Designing a minibinder against a Mortierellaceae zinc-finger protein

The surface covered by this binder stretched across several consecutive fingers of a zinc-finger protein from the fungal family Mortierellaceae. It took in helices, short strands and loops, where arginines and lysines mingled with serines and hydrophobic side chains. All structures and outcomes here were computed, and none was checked by experiment.

The target sequence: MQYIIKQEETFDLSPSQEVLLQQEQYHPCLWRDCKLYFTQFETLTSHLSEEHIGMGKSEYICEWTNCDRQGRGFSQRQKAMRHIQTHTGDKPFQCQVCQKRFSEANIMAQHMRTHTGEKPFKCTEPGCSRQFSISGALTIHRRVHTGEKPFKCKFEGCDKWFAESSNLTKHLRVHTGERPFQCPYVGCDKRFSRPDQVTRHKKTHLTDAERIAVLKAEKAAEYRRMG

The starting minibinder, 86 residues long: MKELKIIAKFNGEIIEPLVDADDDLTLEVIKEYVRQFLKDNLFDNPESFTLKSVEEGKKGSNGGKYTFTFKDDDDEEVVFTVIVRQ

Each candidate was built on the current lead and compared with it, beginning with the starting design.

The first candidate, Asp74Leu, scored far below the starting design. In a binder loop, Asp74 had formed a salt bridge with the target's Lys79 and hydrogen bonds to its Ser75 and Arg69. Leucine lacks a charged, polar tip, which may have mattered, but the mutant could not be placed reliably on the target, so its contacts were unknown.

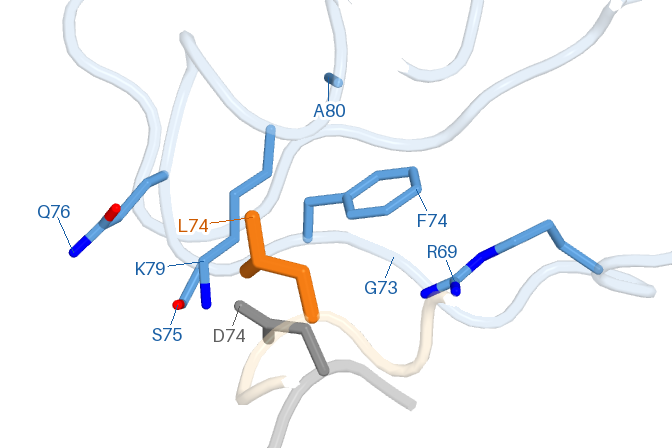
Asp74Leu laid onto the earlier pose near the target's Arg69, Ser75 and Lys79, with the old side chain gray, the new one orange and target residues blue. In every panel, a dashed line is a polar contact in that particular model; the text counts only contacts that most of the models share.

With Pro17Thr, predicted affinity was higher, and this became the current lead. The proline, in the binder's second strand, had rested against the target's Thr114, whereas threonine only grazed that residue and the target's Gln110, Ser133 and Ile134. The pose also shifted. Threonine suits a strand better and restores a backbone NH, so the benefit may have come from how the strand sat.

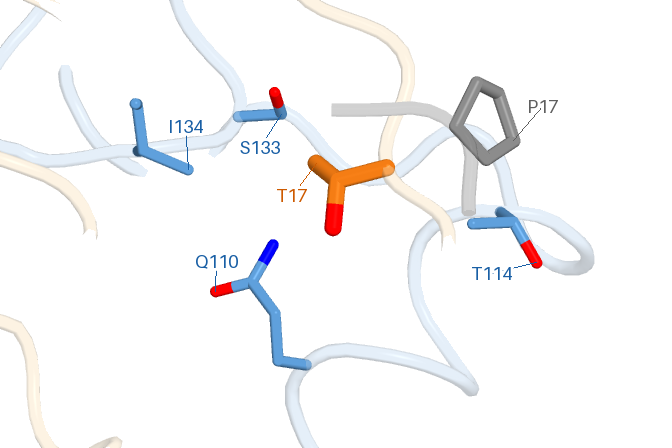
Pro17Thr with the target's Gln110, Thr114, Ser133 and Ile134.

Computed binding went up with Asp22Gln+Gln36Gly, and both were carried forward. The binder's loop residue 22 gave up a salt bridge to the target's Arg130, while glycine in the first helix hardly reached the target's Gly136, where glutamine had rested. Elsewhere, the binder's Met1, Ile15 and Asp40 gained contact with the target's Phe132, Gln110 and Phe121, respectively. The partners may have settled together better, but neither mutation could be credited alone.

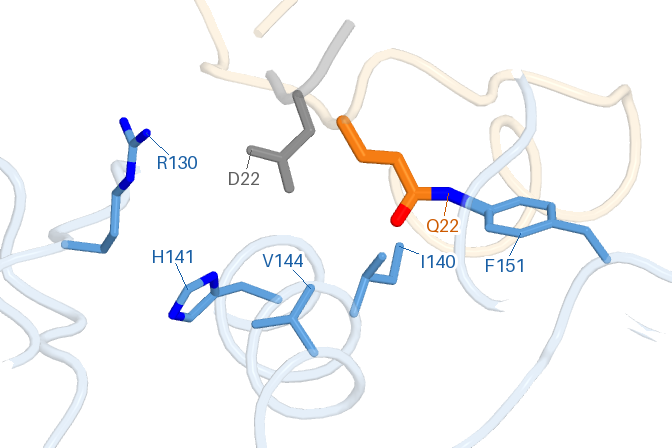
Asp22Gln with the target's Arg130, Ile140 and Phe151.

Glu13Asp scored level with the current lead and was not kept. The shorter acid, in the binder's second strand, preserved contact with the target's Phe102 and hydrogen bonds to its Ser103, and added a salt bridge to its Lys91. Losses elsewhere, including the binder's Asp40 against the target's Ile134, may have offset that gain.

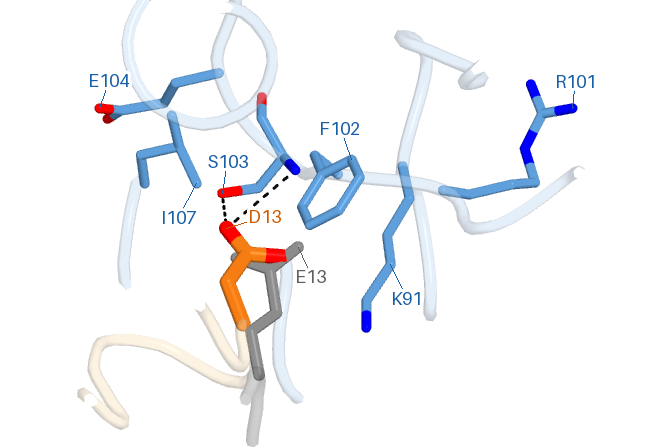
Glu13Asp beside the target's Lys91, Phe102, Ser103 and Ile107.

Glu13Tyr+Val29Thr was computed to be unfavorable. Tyrosine maintained the contacts with the target's Phe102 and Ser103, though without a negative charge. In the binder's first helix, Val29 had leaned on the target's Phe151, and the more polar threonine lost that contact and only brushed the target's Ile140. Either mutation could have caused the decline.

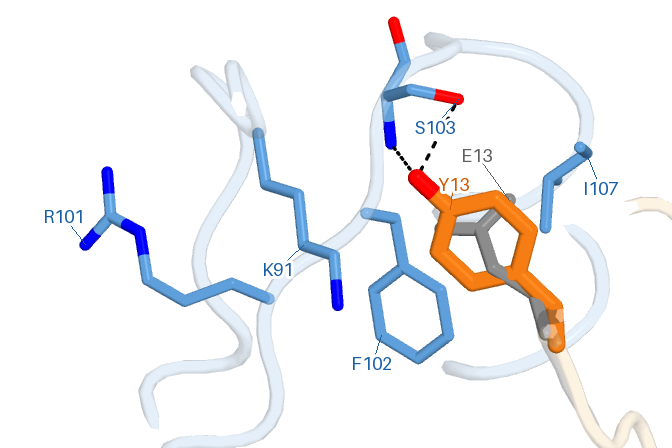
Glu13Tyr beside the target's Lys91, Phe102 and Ser103.

Predicted affinity held steady with Asn11Met, so the current lead stayed. This binder loop position exchanged a hydrogen bond to the backbone of the target's Arg82 for broader contact along its Arg82, His83 and Thr86. The trade of polar bonding for nonpolar contact appeared to be about even.

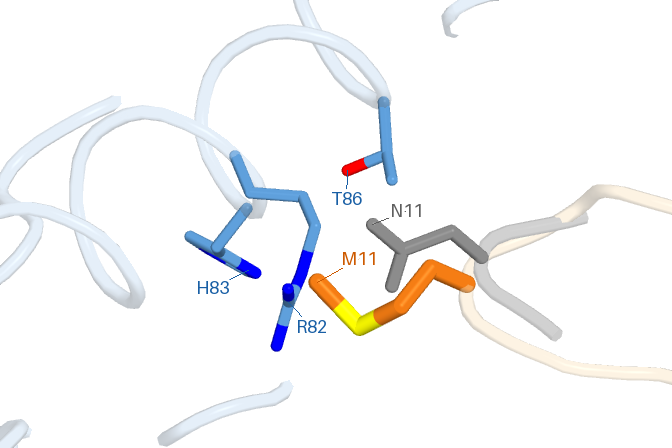
Asn11Met against the target's Arg82, His83 and Thr86.

Tyr33Glu scored below the current lead. From the binder's first helix, tyrosine had covered the target's Ile134, Ala137 and Ile140, while glutamate reached only the alanine. Replacing a broad ring with a charged group probably left this hydrophobic patch poorly covered.

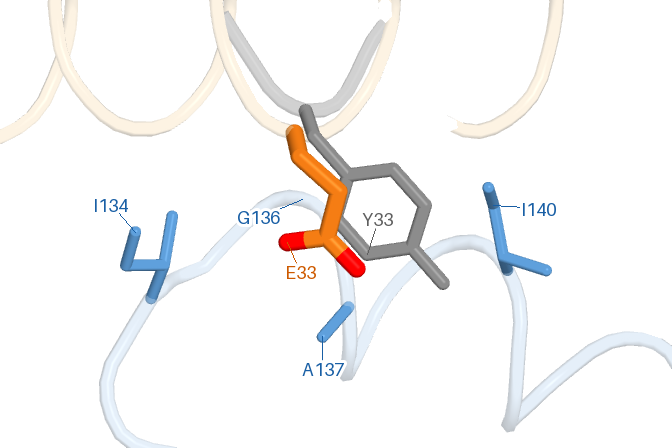
Tyr33Glu facing the target's Ile134, Ala137 and Ile140.

Asp74Ile+Asp75Tyr left computed binding about where it was and was set aside. Both aspartates lost their salt bridges, to the target's Lys79 and Arg72 respectively. Isoleucine lay against the target's Lys79 and Arg82, while tyrosine met its Thr86 and hydrogen-bonded to its Ser103. These new contacts may have compensated, and the result showed that Asp74 was not indispensable in every context.

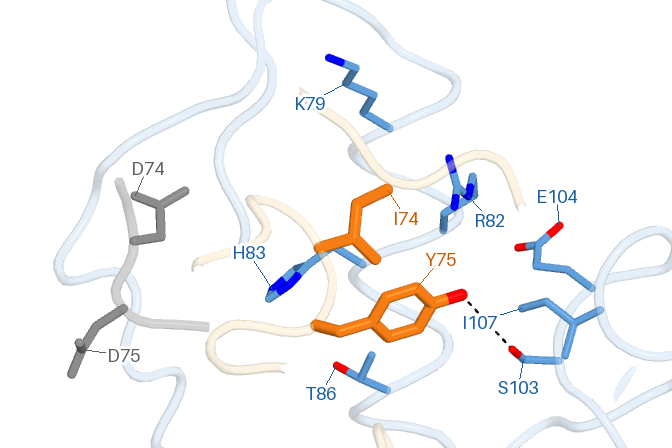
Asp74Ile+Asp75Tyr near the target's Lys79, Arg82, Thr86 and Ser103, with the old binder laid onto the new pose.

Phe10Ile was computed to be neutral and went no further. The ring in the binder's first strand had rested on the target's Arg82, whereas isoleucine found no consistent partner. That contact apparently contributed little.

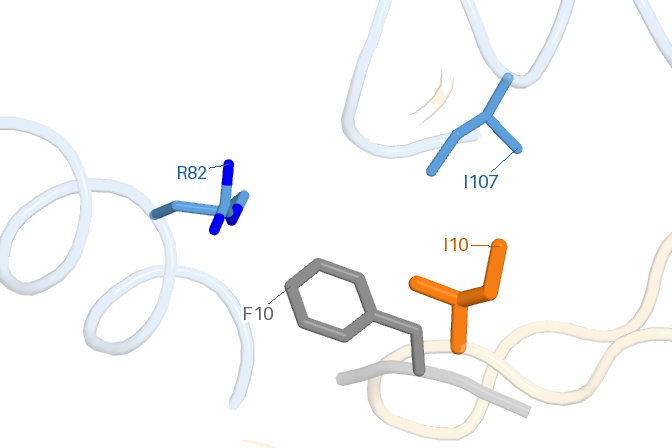
Phe10Ile near the target's Arg82 and Ile107.

For Gly36Ser+Leu42Ile, predicted affinity was essentially unchanged, and neither was kept. Serine added hydrogen bonds from the binder's helix to the target's Ser135 and the backbone of its Gly136. Loop residue 42 lost its faint contact with the target's Asn106 and Ile107, and the binder's Asp40 slipped off the target's Phe121 and Ile134. Gains and losses may have cancelled.

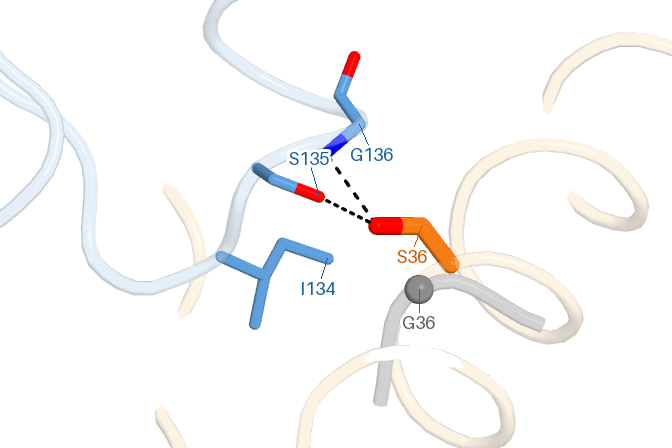
Gly36Ser beside the target's Ile134, Ser135 and Gly136.

Ile14Glu scored above the current lead and replaced it. Isoleucine in the binder's second strand had only skimmed the target's Phe102, while the glutamate used its backbone to hydrogen-bond to the target's Lys100. Nearby, the binder's Gly12 gained a backbone hydrogen bond to the target's Lys91, and its Ile15 met the target's Phe102. The strand seemed to sit better, perhaps helped by negative charge near the lysines, although the glutamate formed no salt bridge.

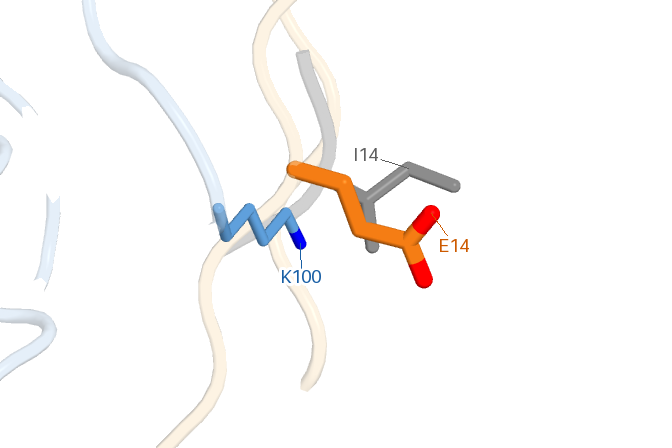
Ile14Glu beside the target's Lys100.

Asp75Glu made no real difference to computed binding and was dropped. The longer acid, in the binder's fifth strand, lost the salt bridge to the target's Arg72 and made only glancing contact with its Arg69. This suggested that the bridge was dispensable.

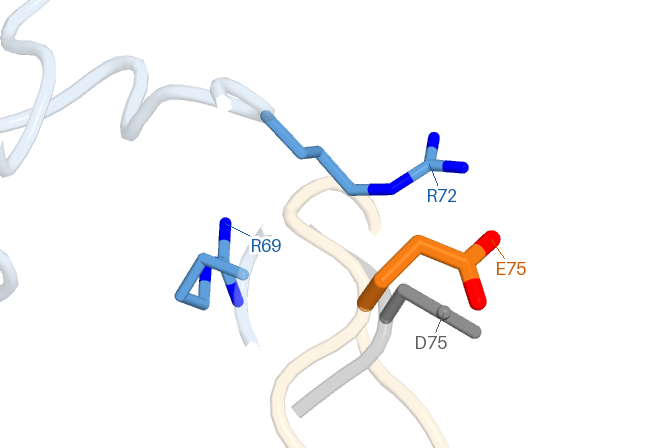
Asp75Glu near the target's Arg69 and Arg72.

Predicted affinity was lower with Asp74Arg. The aspartate's bonds to the target's Arg69, Ser75 and Lys79 gave way to a hydrogen bond with the backbone of its Gly73, and positive charge probably suited these basic surroundings poorly. Taken with the leucine and isoleucine candidates, this suggested that Asp74 made useful contacts whose loss needed compensation.

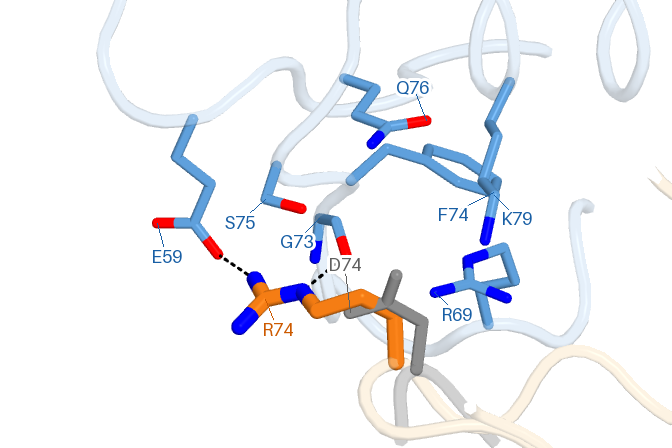
Asp74Arg among the target's Arg69, Gly73, Ser75 and Lys79.

Computed binding went down with Phe37Tyr. In the binder's first helix, phenylalanine had touched the target's Gln110 and Ile134, and tyrosine retained only the latter. The binder's Tyr33 also lost contact with that isoleucine, and its Thr17 switched hydrogen-bond partners from the target's Ser133 to Gln110. The added hydroxyl may have disturbed a close fit.

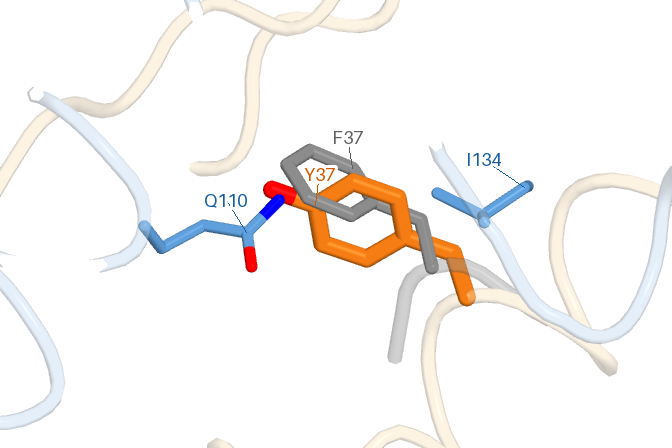
Phe37Tyr between the target's Gln110 and Ile134.

Tyr33Met+Asp40Phe scored far below the current lead. Methionine, like glutamate before it, reached the target's Ala137 but neither Ile134 nor Ile140. Phenylalanine in the binder's loop still touched the target's Ser135 but lost the aspartate's hydrogen bonds to it, along with contact with the target's Phe121. Both losses plausibly hurt, though their shares could not be separated.

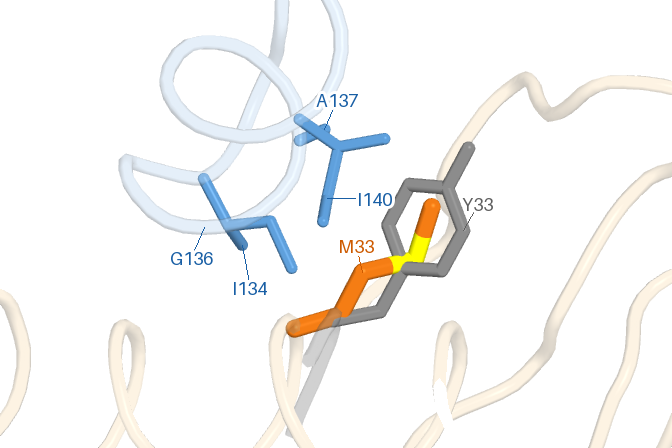
Tyr33Met facing the target's Ile134, Ala137 and Ile140.

The best design overall carried Ile14Glu+Pro17Thr+Asp22Gln+Gln36Gly. It scored far above the starting design, and its interface was predicted with confidence.

The final sequence: MKELKIIAKFNGEEIETLVDAQDDLTLEVIKEYVRGFLKDNLFDNPESFTLKSVEEGKKGSNGGKYTFTFKDDDDEEVVFTVIVRQ

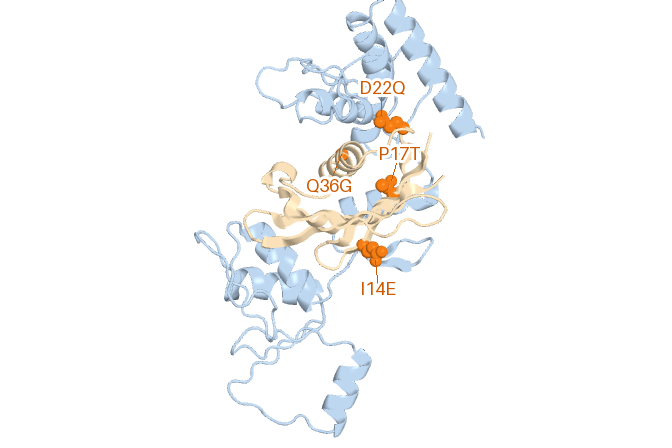
The whole final complex, with the target pale blue, the binder pale orange and the side chains that differ from the start as orange spheres.

For this target, the predictions favored a binder helix that covered the hydrophobic surface around the target's Ile134, Ala137 and Ile140, using the aromatic rings of Tyr33 and Phe37. They also favored a well-seated second strand, with the binder's Glu14 near the target's Lys100, Thr17 bonding to the target's Ser133, and either acid at position 13 beside the target's Ser103. The binder's Asp74 suited the basic site at the target's Lys79. Evidence for the binder's Val29 against the target's Phe151, Asp40 against the target's Ser135, and Gln22 with Gly36 came from paired mutations and was less certain.

Binder positions 10, 11 and 75 tolerated the substitutions tried, and extra hydrogen bonds or salt bridges did not reliably raise predicted affinity. The predictions argued against proline at binder position 17, losing the ring at 33, adding a hydroxyl at 37, and putting a positive or hydrophobic side chain at 74 without compensating contacts.